Student: The target is Tryptophan decarboxylase 2-like from Branchiostoma floridae, possibly just one domain of it: MWLPLKMFGVGVFREALKEKLLLARYFHGKLKETGQFELPLEPELSVVLFRATAPPGVNINNFNQQLLDGLNSDGKIFMTPAVLSDQFYLRVCVLCFKAHIDHIDLCFSLIQDKRLYLWESLRSDA

The starting nanobody, numbered sequentially along the chain, is: QVQLVESGGGSAQPGGSLRLSCAVSGSISPDAAIGWFRQAPGKQRELVARILRNGALTNYADSVKGRFTISRDNGWNTVYLQSNSLKPEDSAVYYCNVRELHFRLRRRYDYWGQGTQVTVSS

Co-folded model of the target and the binder:
Amino acid sequence: MWLPLKMFGVGVFREALKEKLLLARYFHGKLKETGQFELPLEPELSVVLFRATAPPGVNINNFNQQLLDGLNSDGKIFMTPAVLSDQFYLRVCVLCFKAHIDHIDLCFSLIQDKRLYLWESLRSDA
Amino acid sequence: QVQLVESGGGSAQPGGSLRLSCAVSGSISPDAAIGWFRQAPGKQRELVARILRNGALTNYADSVKGRFTISRDNGWNTVYLQSNSLKPEDSAVYYCNVRELHFRLRRRYDYWGQGTQVTVSS
Repeated sequence: MWLPLKMFGVGVFREALKEKLLLARYFHGKLKETGQFELPLEPELSVVLFRATAPPGVNINNFNQQLLDGLNSDGKIFMTPAVLSDQFYLRVCVLCFKAHIDHIDLCFSLIQDKRLYLWESLRSDA
Repeated sequence: QVQLVESGGGSAQPGGSLRLSCAVSGSISPDAAIGWFRQAPGKQRELVARILRNGALTNYADSVKGRFTISRDNGWNTVYLQSNSLKPEDSAVYYCNVRELHFRLRRRYDYWGQGTQVTVSS
């Protein structure tokens, strides 16, 4: 009894980890394709680090702090900060997603929408 | 209806200072951006400084960084531009601006004051 349950459990666990890594790479790729984000690391596990580029004349760390705070305050997704070499990044952990690709696409859409809102509020044209 | 009234313009010597004020009345979004543009004769209106009402984000034109500082009172009834180390090329009409985004409608609205003249002797 133990061995079959352990074997089935291990196999399912391994495939679930592979799926989550593929979802993390998918999310990383979507952000990279926009040309609007800096991604300092390739995903090795279920974590994606990124930050949005900022409009000219706007401090990029402060822009990304506002982006993080706005997204968390909306309450539809939750992200955590990461600071690497005094640079402020947003951190998403794909393992916390209960849904599959649909939840990733929603997360991406919310990030894009909030980024666009902040960008348009601060762009320099009259 | 949003109303913007600039004051504090005038004449200055090179190296001098002026403090511009923009009185903001009416209902504006907590997410609005408030700031200053300027327009010299024969030139396009250009951003000088802007501050996002929700948060501490600021944006300065490269030509004024280190010399101009945007600020506001606690109630956002007045937004200030402290203009130090003035140069003749800073001479322009300075306009207060409020920018609101209606994200769902994908509409941007800009409200403008009447302008105040700043003149720096050559």

Tutor: Every structure and binding effect discussed here is computed, not measured in a laboratory.

Student: What does L52H+F103N do? The binder's Leu52, in CDR2, packs against the target's Gln66 and Leu122, and Phe103, in CDR3, against its Asp113 and Tyr117.

Tutor: Predicted affinity falls, and the mutant has no reliable pose. Both mutations make a hydrophobic contact more polar, which may be the cost, but their effects can't be separated. The starting design stays as the template, our best so far.

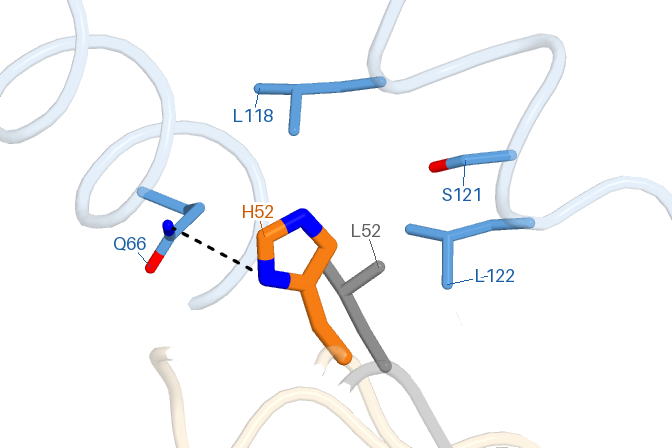
L52H beside target Gln66 and Leu122, with the old side chain gray, the new one orange and target residues blue. In every panel, a dashed line is a polar contact in that particular model; a bond that most other predictions lack is treated as absent in the text.

Student: And L52A+R99E? Arg99, in CDR3, rests on the target's Ser121 and hydrogen-bonds to the backbone of Arg123 and Asp125.

Tutor: This pair is predicted to impair binding, with no dependable placement. Glutamate can't donate hydrogen bonds as arginine does and could repel the target's Asp125, while alanine offers less packing surface than leucine. Either might be responsible.

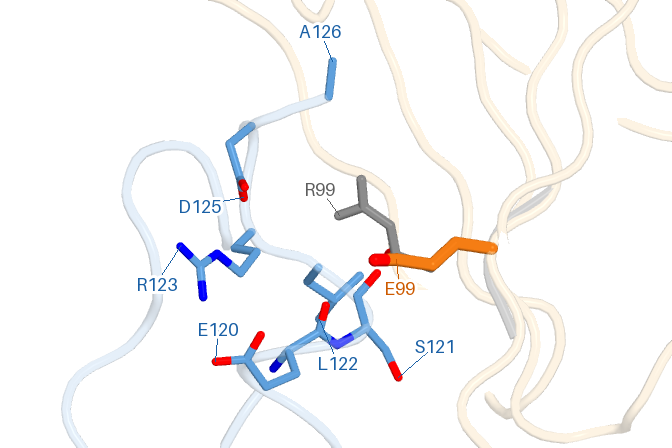
R99E overlaid on the template's pose, near target Ser121, Arg123 and Asp125.

Student: Leu57, in CDR2, lies against the target's Asn62, Phe63, Gln66 and Leu122. How does L57Y fare?

Tutor: It ranks worse, and its position on the target is uncertain. Perhaps the larger ring is hard to fit among those helical residues in this template.

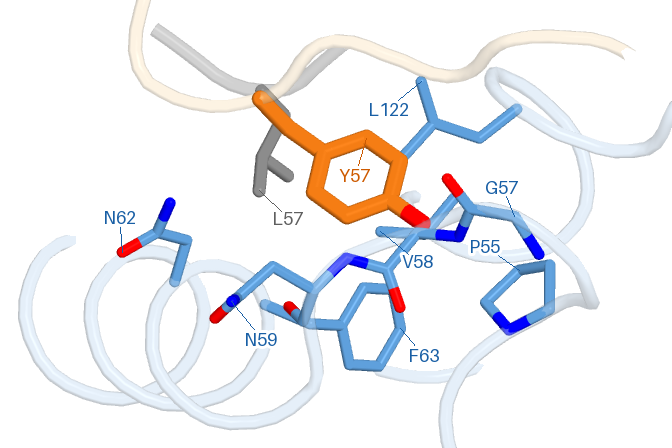
L57Y overlaid on the template's pose, near target Asn62, Phe63 and Leu122.

Student: What about F103V, at the ring that touches the target's Asp113 and Tyr117?

Tutor: Predicted affinity rises, so this becomes the template. Val103 keeps the Tyr117 contact and leaves Asp113. Hydrogen bonds appear elsewhere, from the binder's Asp31 backbone to Tyr117, and from its Asn59 and Arg99 to the backbone of target Pro56 and Glu120, respectively. A smaller hydrophobic side chain may let the whole binder settle more snugly.

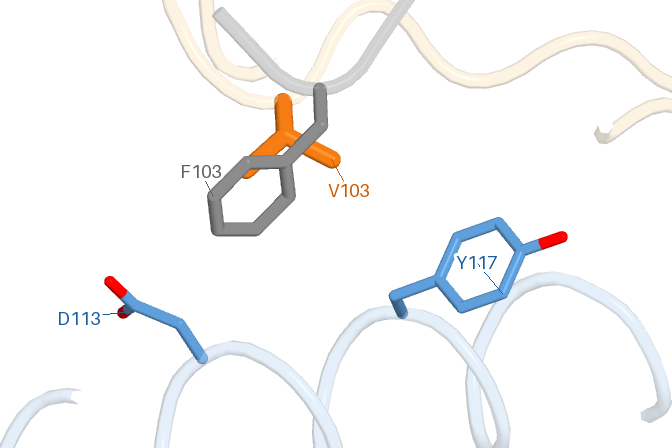
F103V with target Asp113 and Tyr117.

Student: How about N59H+R99S? Asn59, in CDR2, bonds to the backbone of target Pro56 and Leu122 and packs against Gly57 and Val58. Arg99 rests on Ser121 and bonds to the backbone of Glu120, Arg123 and Asp125.

Tutor: Computed binding goes down sharply, and no clear pose emerges. Serine is too short to replace arginine's spread of hydrogen bonds, a plausible cause, though the histidine could contribute.

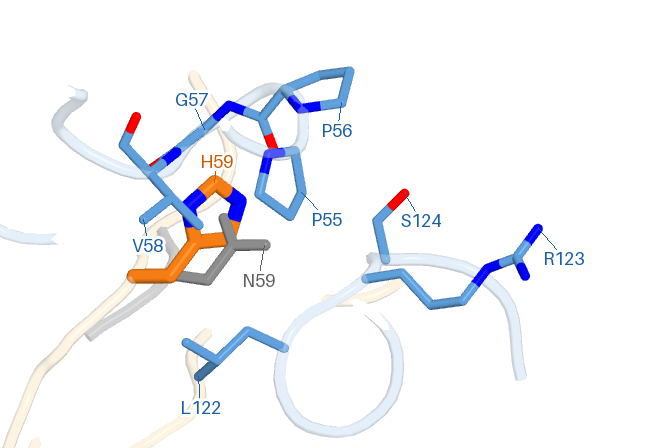
N59H overlaid on the template's pose, near target Pro56, Gly57, Val58 and Leu122.

Student: What does L57Y do with Val103 in place? Leu57 now touches the target's Val58 as well as its earlier partners.

Tutor: It is again predicted to be deleterious, with an uncertain pose. Valine at 103 is apparently not enough to accommodate the tyrosine.

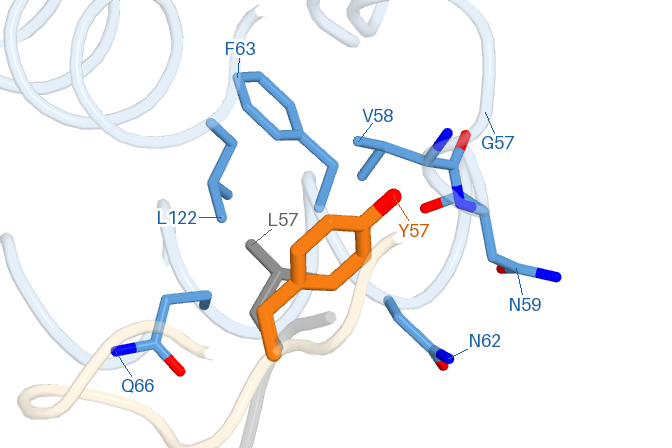
L57Y overlaid on the template's pose, near target Val58, Asn62, Gln66 and Leu122.

Student: And R50K+N59G? Arg50, in CDR2, packs against the target's Leu122 and bonds to the Arg123 backbone, while Asn59 reaches the backbone of Pro56 and Leu122.

Tutor: The mutant ranks far worse and can't be placed reliably. Lysine keeps the charge but lacks arginine's broad, flat hydrogen-bonding group, and glycine has no side chain to bond with. Both could weaken the hold on the target's backbone.

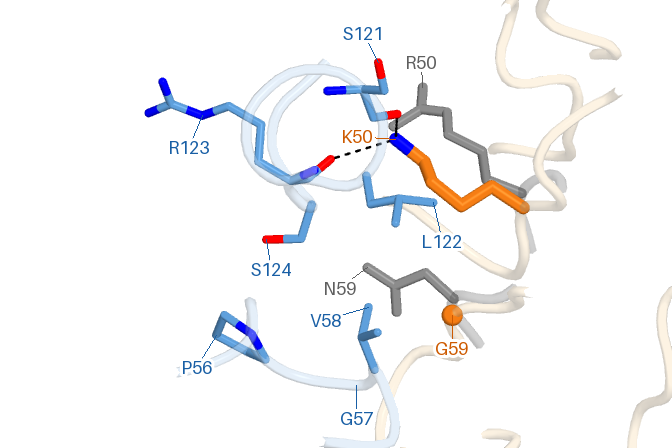
R50K+N59G near target Pro56, Val58, Leu122 and Arg123.

Student: Gly55, in CDR2, has no consistent contact with the target. What happens with G55P?

Tutor: Predicted affinity falls steeply, leaving no trustworthy pose. Lost side-chain contacts can't explain that. Proline restricts the backbone, so it may distort the loop that carries the binder's Leu52, Asn54 and Leu57.

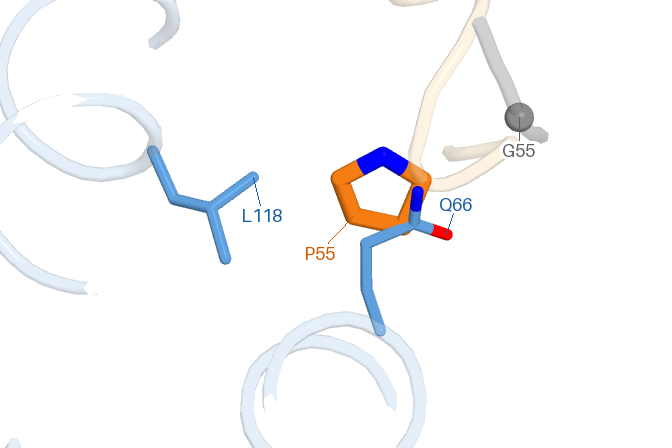
G55P overlaid on the template's pose, near target Gln66 and Leu118.

Student: What of L52D? In this template, Leu52 packs against the target's Gln66.

Tutor: It is predicted to impair binding severely, and the pose is unresolved. A charge near the target's Leu122 would probably shed water without finding a partner. The earlier histidine and alanine mutants also fit a preference for leucine's hydrophobic bulk, though each had a second mutation.

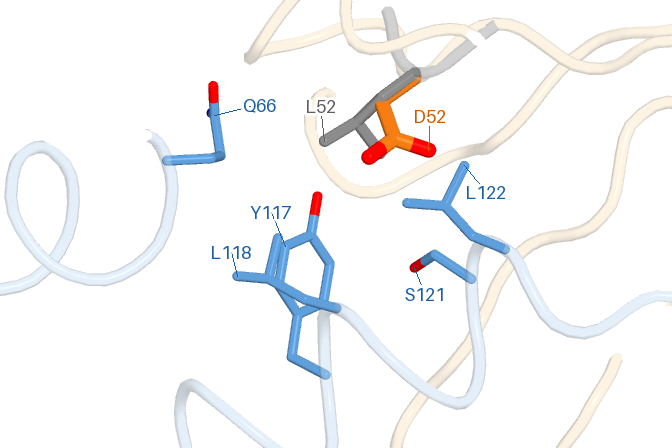
L52D overlaid on the template's pose, near target Gln66, Leu118 and Leu122.

Student: Take L57Y+R99G, changing the leucine by the target's Asn62 and Gln66 and the arginine that holds its Glu120, Arg123 and Asp125 backbone.

Tutor: Computed binding drops a long way, with no credible placement. L57Y alone does less harm on this template, so removing the arginine's hydrogen bonds probably adds to the damage.

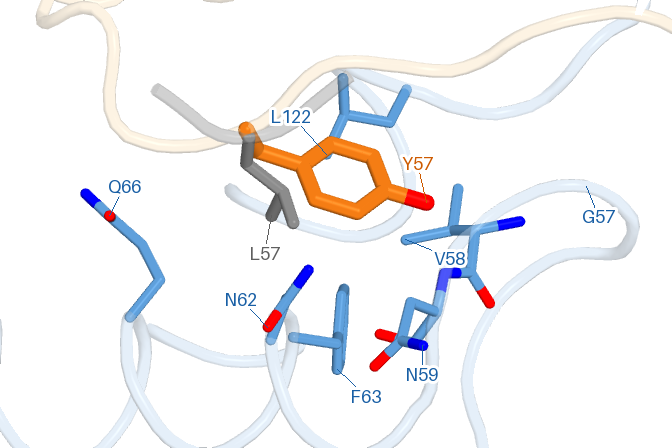
L57Y overlaid on the template's pose, among target Asn62, Phe63, Gln66 and Leu122.

Student: And L57Y+L101V? Leu57 has those same partners, and Leu101, in CDR3, sits against the target's Tyr117, Glu120 and Ser121.

Tutor: Predicted affinity rises greatly, and both mutations enter the template. Tyr57 packs against Asn62, Gln66 and Leu122, and Val101 keeps the leucine's partners. The binder's Arg50 gains bonds to the backbone of Ser121 and Leu122, and its framework Arg45 meets Ala126. Meanwhile its Asn59 lets go of Pro56 and Gly57, and its Ala33 of Ser121.

Since L57Y alone ranks worse, the gain seems to need Val101, perhaps because the shorter side chain lets the binder shift and make room for the ring. Without L101V by itself, we can't tell whether the tyrosine helps.

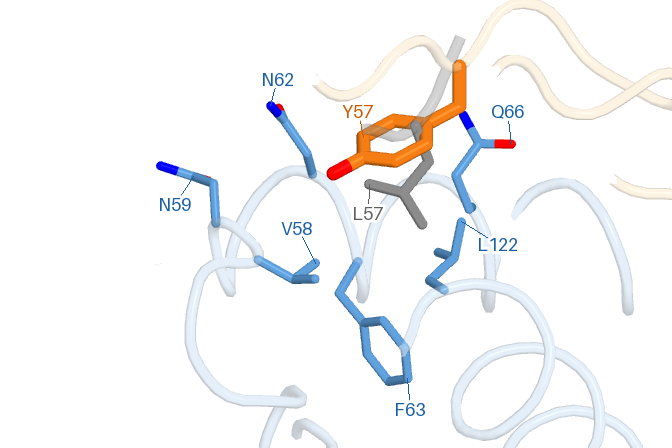
L57Y with target Asn62, Gln66 and Leu122.

Student: What does R50W+R108Y do? Arg50 now bonds to the target's backbone from Ser121 to Arg123. Arg108, in CDR3, forms salt bridges with Glu120 and Asp125 and bonds to the Ala126 backbone, though it is near the like-charged Arg123.

Tutor: The pair is predicted to be strongly deleterious, and no convincing pose remains. Aromatic rings can't form those salt bridges and are poor substitutes for arginine's hydrogen bonding. That probably outweighs any relief of repulsion, but neither mutation can be singled out.

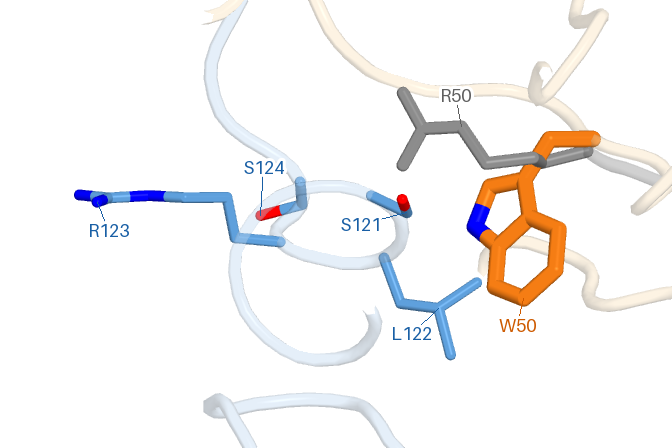
R50W overlaid on the template's pose, near target Ser121, Leu122 and Arg123.

Student: How does G55S+N59H fare? Gly55 now just grazes the target's Gln66, and Asn59 only brushes Gly57, Val58 and Leu122.

Tutor: It ranks better and becomes the template. Ser55 hydrogen-bonds to Gln66, and His59 packs against Val58. The binder's Asn54 gains a bond to Tyr117 and its Arg50 packs against Ser121, while its Val103 loses touch with Leu116. Two loosely engaged positions now make definite contacts, and either may supply the gain. The earlier mutant with His59 also lacked Arg99, and had a template in which Asn59 still made hydrogen bonds.

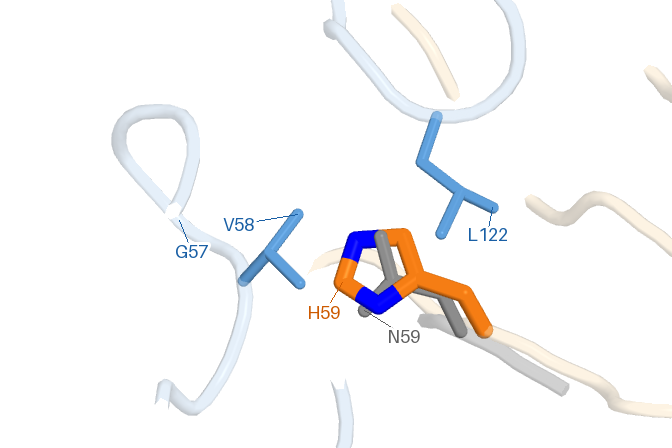
N59H with target Gly57, Val58 and Leu122.

Student: What about V101G+V103S? Val101 touches the target's Tyr117, Glu120 and Ser121, and Val103 its Asp113 and Tyr117.

Tutor: Computed binding goes down heavily. Gly101 makes a backbone hydrogen bond to Ser121, and Ser103 merely skims Leu116. The binder's Asp31 backbone and Asn54 lose their bonds to Tyr117, and His59 leaves Val58. New salt bridges, from binder Asp31 to target Lys114 and binder Arg104 to target Asp113, don't make up for it. The hydrophobic packing around Tyr117 seems to matter more.

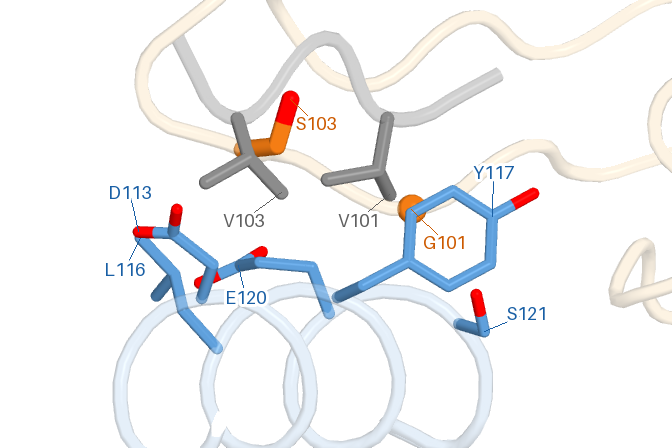
V101G+V103S with target Asp113, Leu116, Tyr117 and Ser121.

Student: And S55I, at the serine that hydrogen-bonds to the target's Gln66?

Tutor: That is predicted to impair binding. Ile55 still packs against Gln66 but can't hydrogen-bond through its side chain. A small polar residue probably suits the glutamine's amide better.

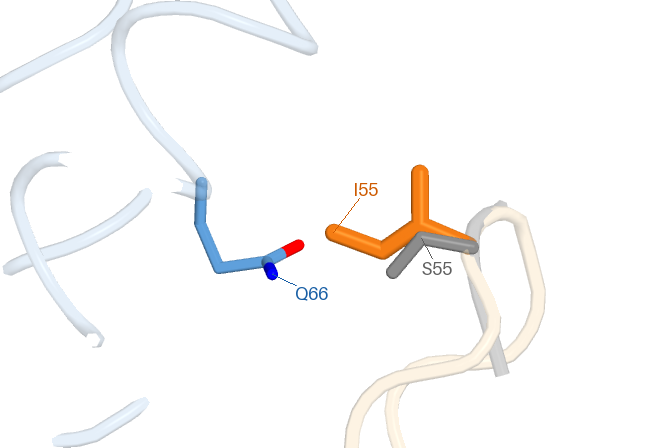
S55I with target Gln66.

Student: What happens with Y57L+R108N? Tyr57 packs against the target's Asn62, Gln66 and Leu122. Arg108 lies against Glu120, forms a salt bridge with it and bonds to the Ala126 backbone.

Tutor: The mutant ranks much worse. Leu57 keeps only Gln66, and Asn108 contacts and hydrogen-bonds to Glu120 without the charge pairing or the bond to Ala126. The binder's Arg50 also loses its hold on Leu122 and its packing against Ser121, and Arg99 comes near the like-charged target Arg123. The interface appears to loosen broadly, and either mutation could be behind it.

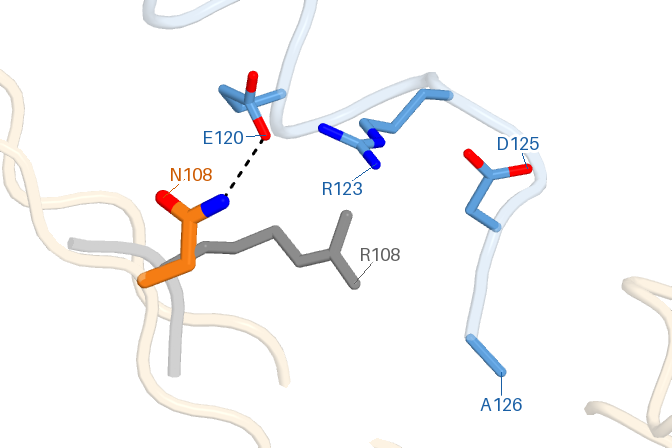
R108N with target Glu120, Arg123, Asp125 and Ala126.

Student: Asp31, in CDR1, packs against the target's Tyr117 and bonds to it through its own backbone. What does D31E do?

Tutor: It is predicted to be neutral, so the template stays. Glu31 makes the same contacts, and a backbone bond presumably cares little about a slightly longer side chain.

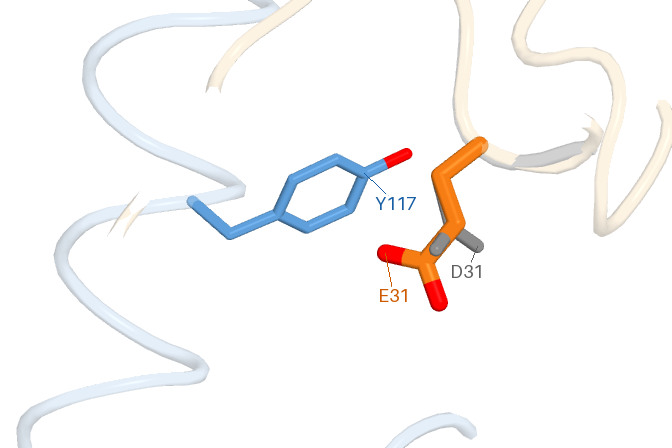
D31E with target Tyr117.

Student: Which design is best overall?

Tutor: The one carrying G55S+L57Y+N59H+L101V+F103V. It ranks far better than the start, and its interface is predicted with confidence: QVQLVESGGGSAQPGGSLRLSCAVSGSISPDAAIGWFRQAPGKQRELVARILRNSAYTHYADSVKGRFTISRDNGWNTVYLQSNSLKPEDSAVYYCNVREVHVRLRRRYDYWGQGTQVTVSS

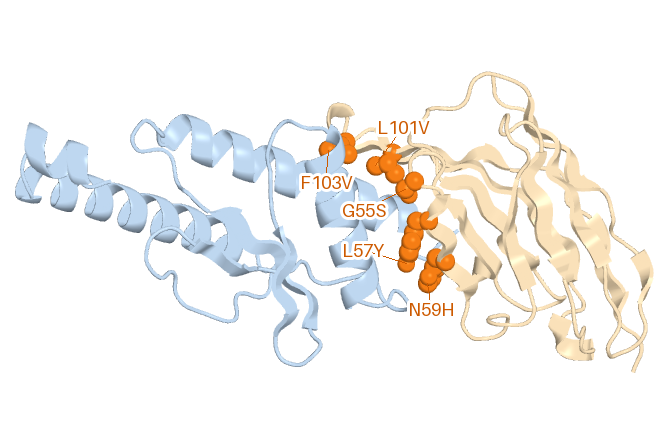
The final complex, with the target pale blue, the binder pale orange and the side chains that differ from the start as orange spheres.

Student: So what does this target want from a binder?

Tutor: The predictions favor a firm hold on its helix around Tyr117 to Leu122 and the tail that follows. Binder arginines at 50, 99 and 108 bond to the backbone there, and Arg108 pairs with Glu120. Every mutant replacing one ranks worse, though always with a second mutation. Framework Phe37, Arg45, Leu47 and Trp112 cradle the tail from Ser124 to Ala126.

Against the target's Tyr117, the predictions favor compact hydrophobic side chains, with valine at 101 and 103, while 31 accepts either acidic residue. In CDR2 they favor leucine at 52 against Leu122, serine at 55 for Gln66, and histidine at 59 against Val58, the last two having arrived together. Tyrosine at 57 is favored only in designs that also have Val101.

They argue against aspartate at 52, proline or isoleucine at 55, giving up the arginines, and cutting 101 and 103 down to glycine and serine together.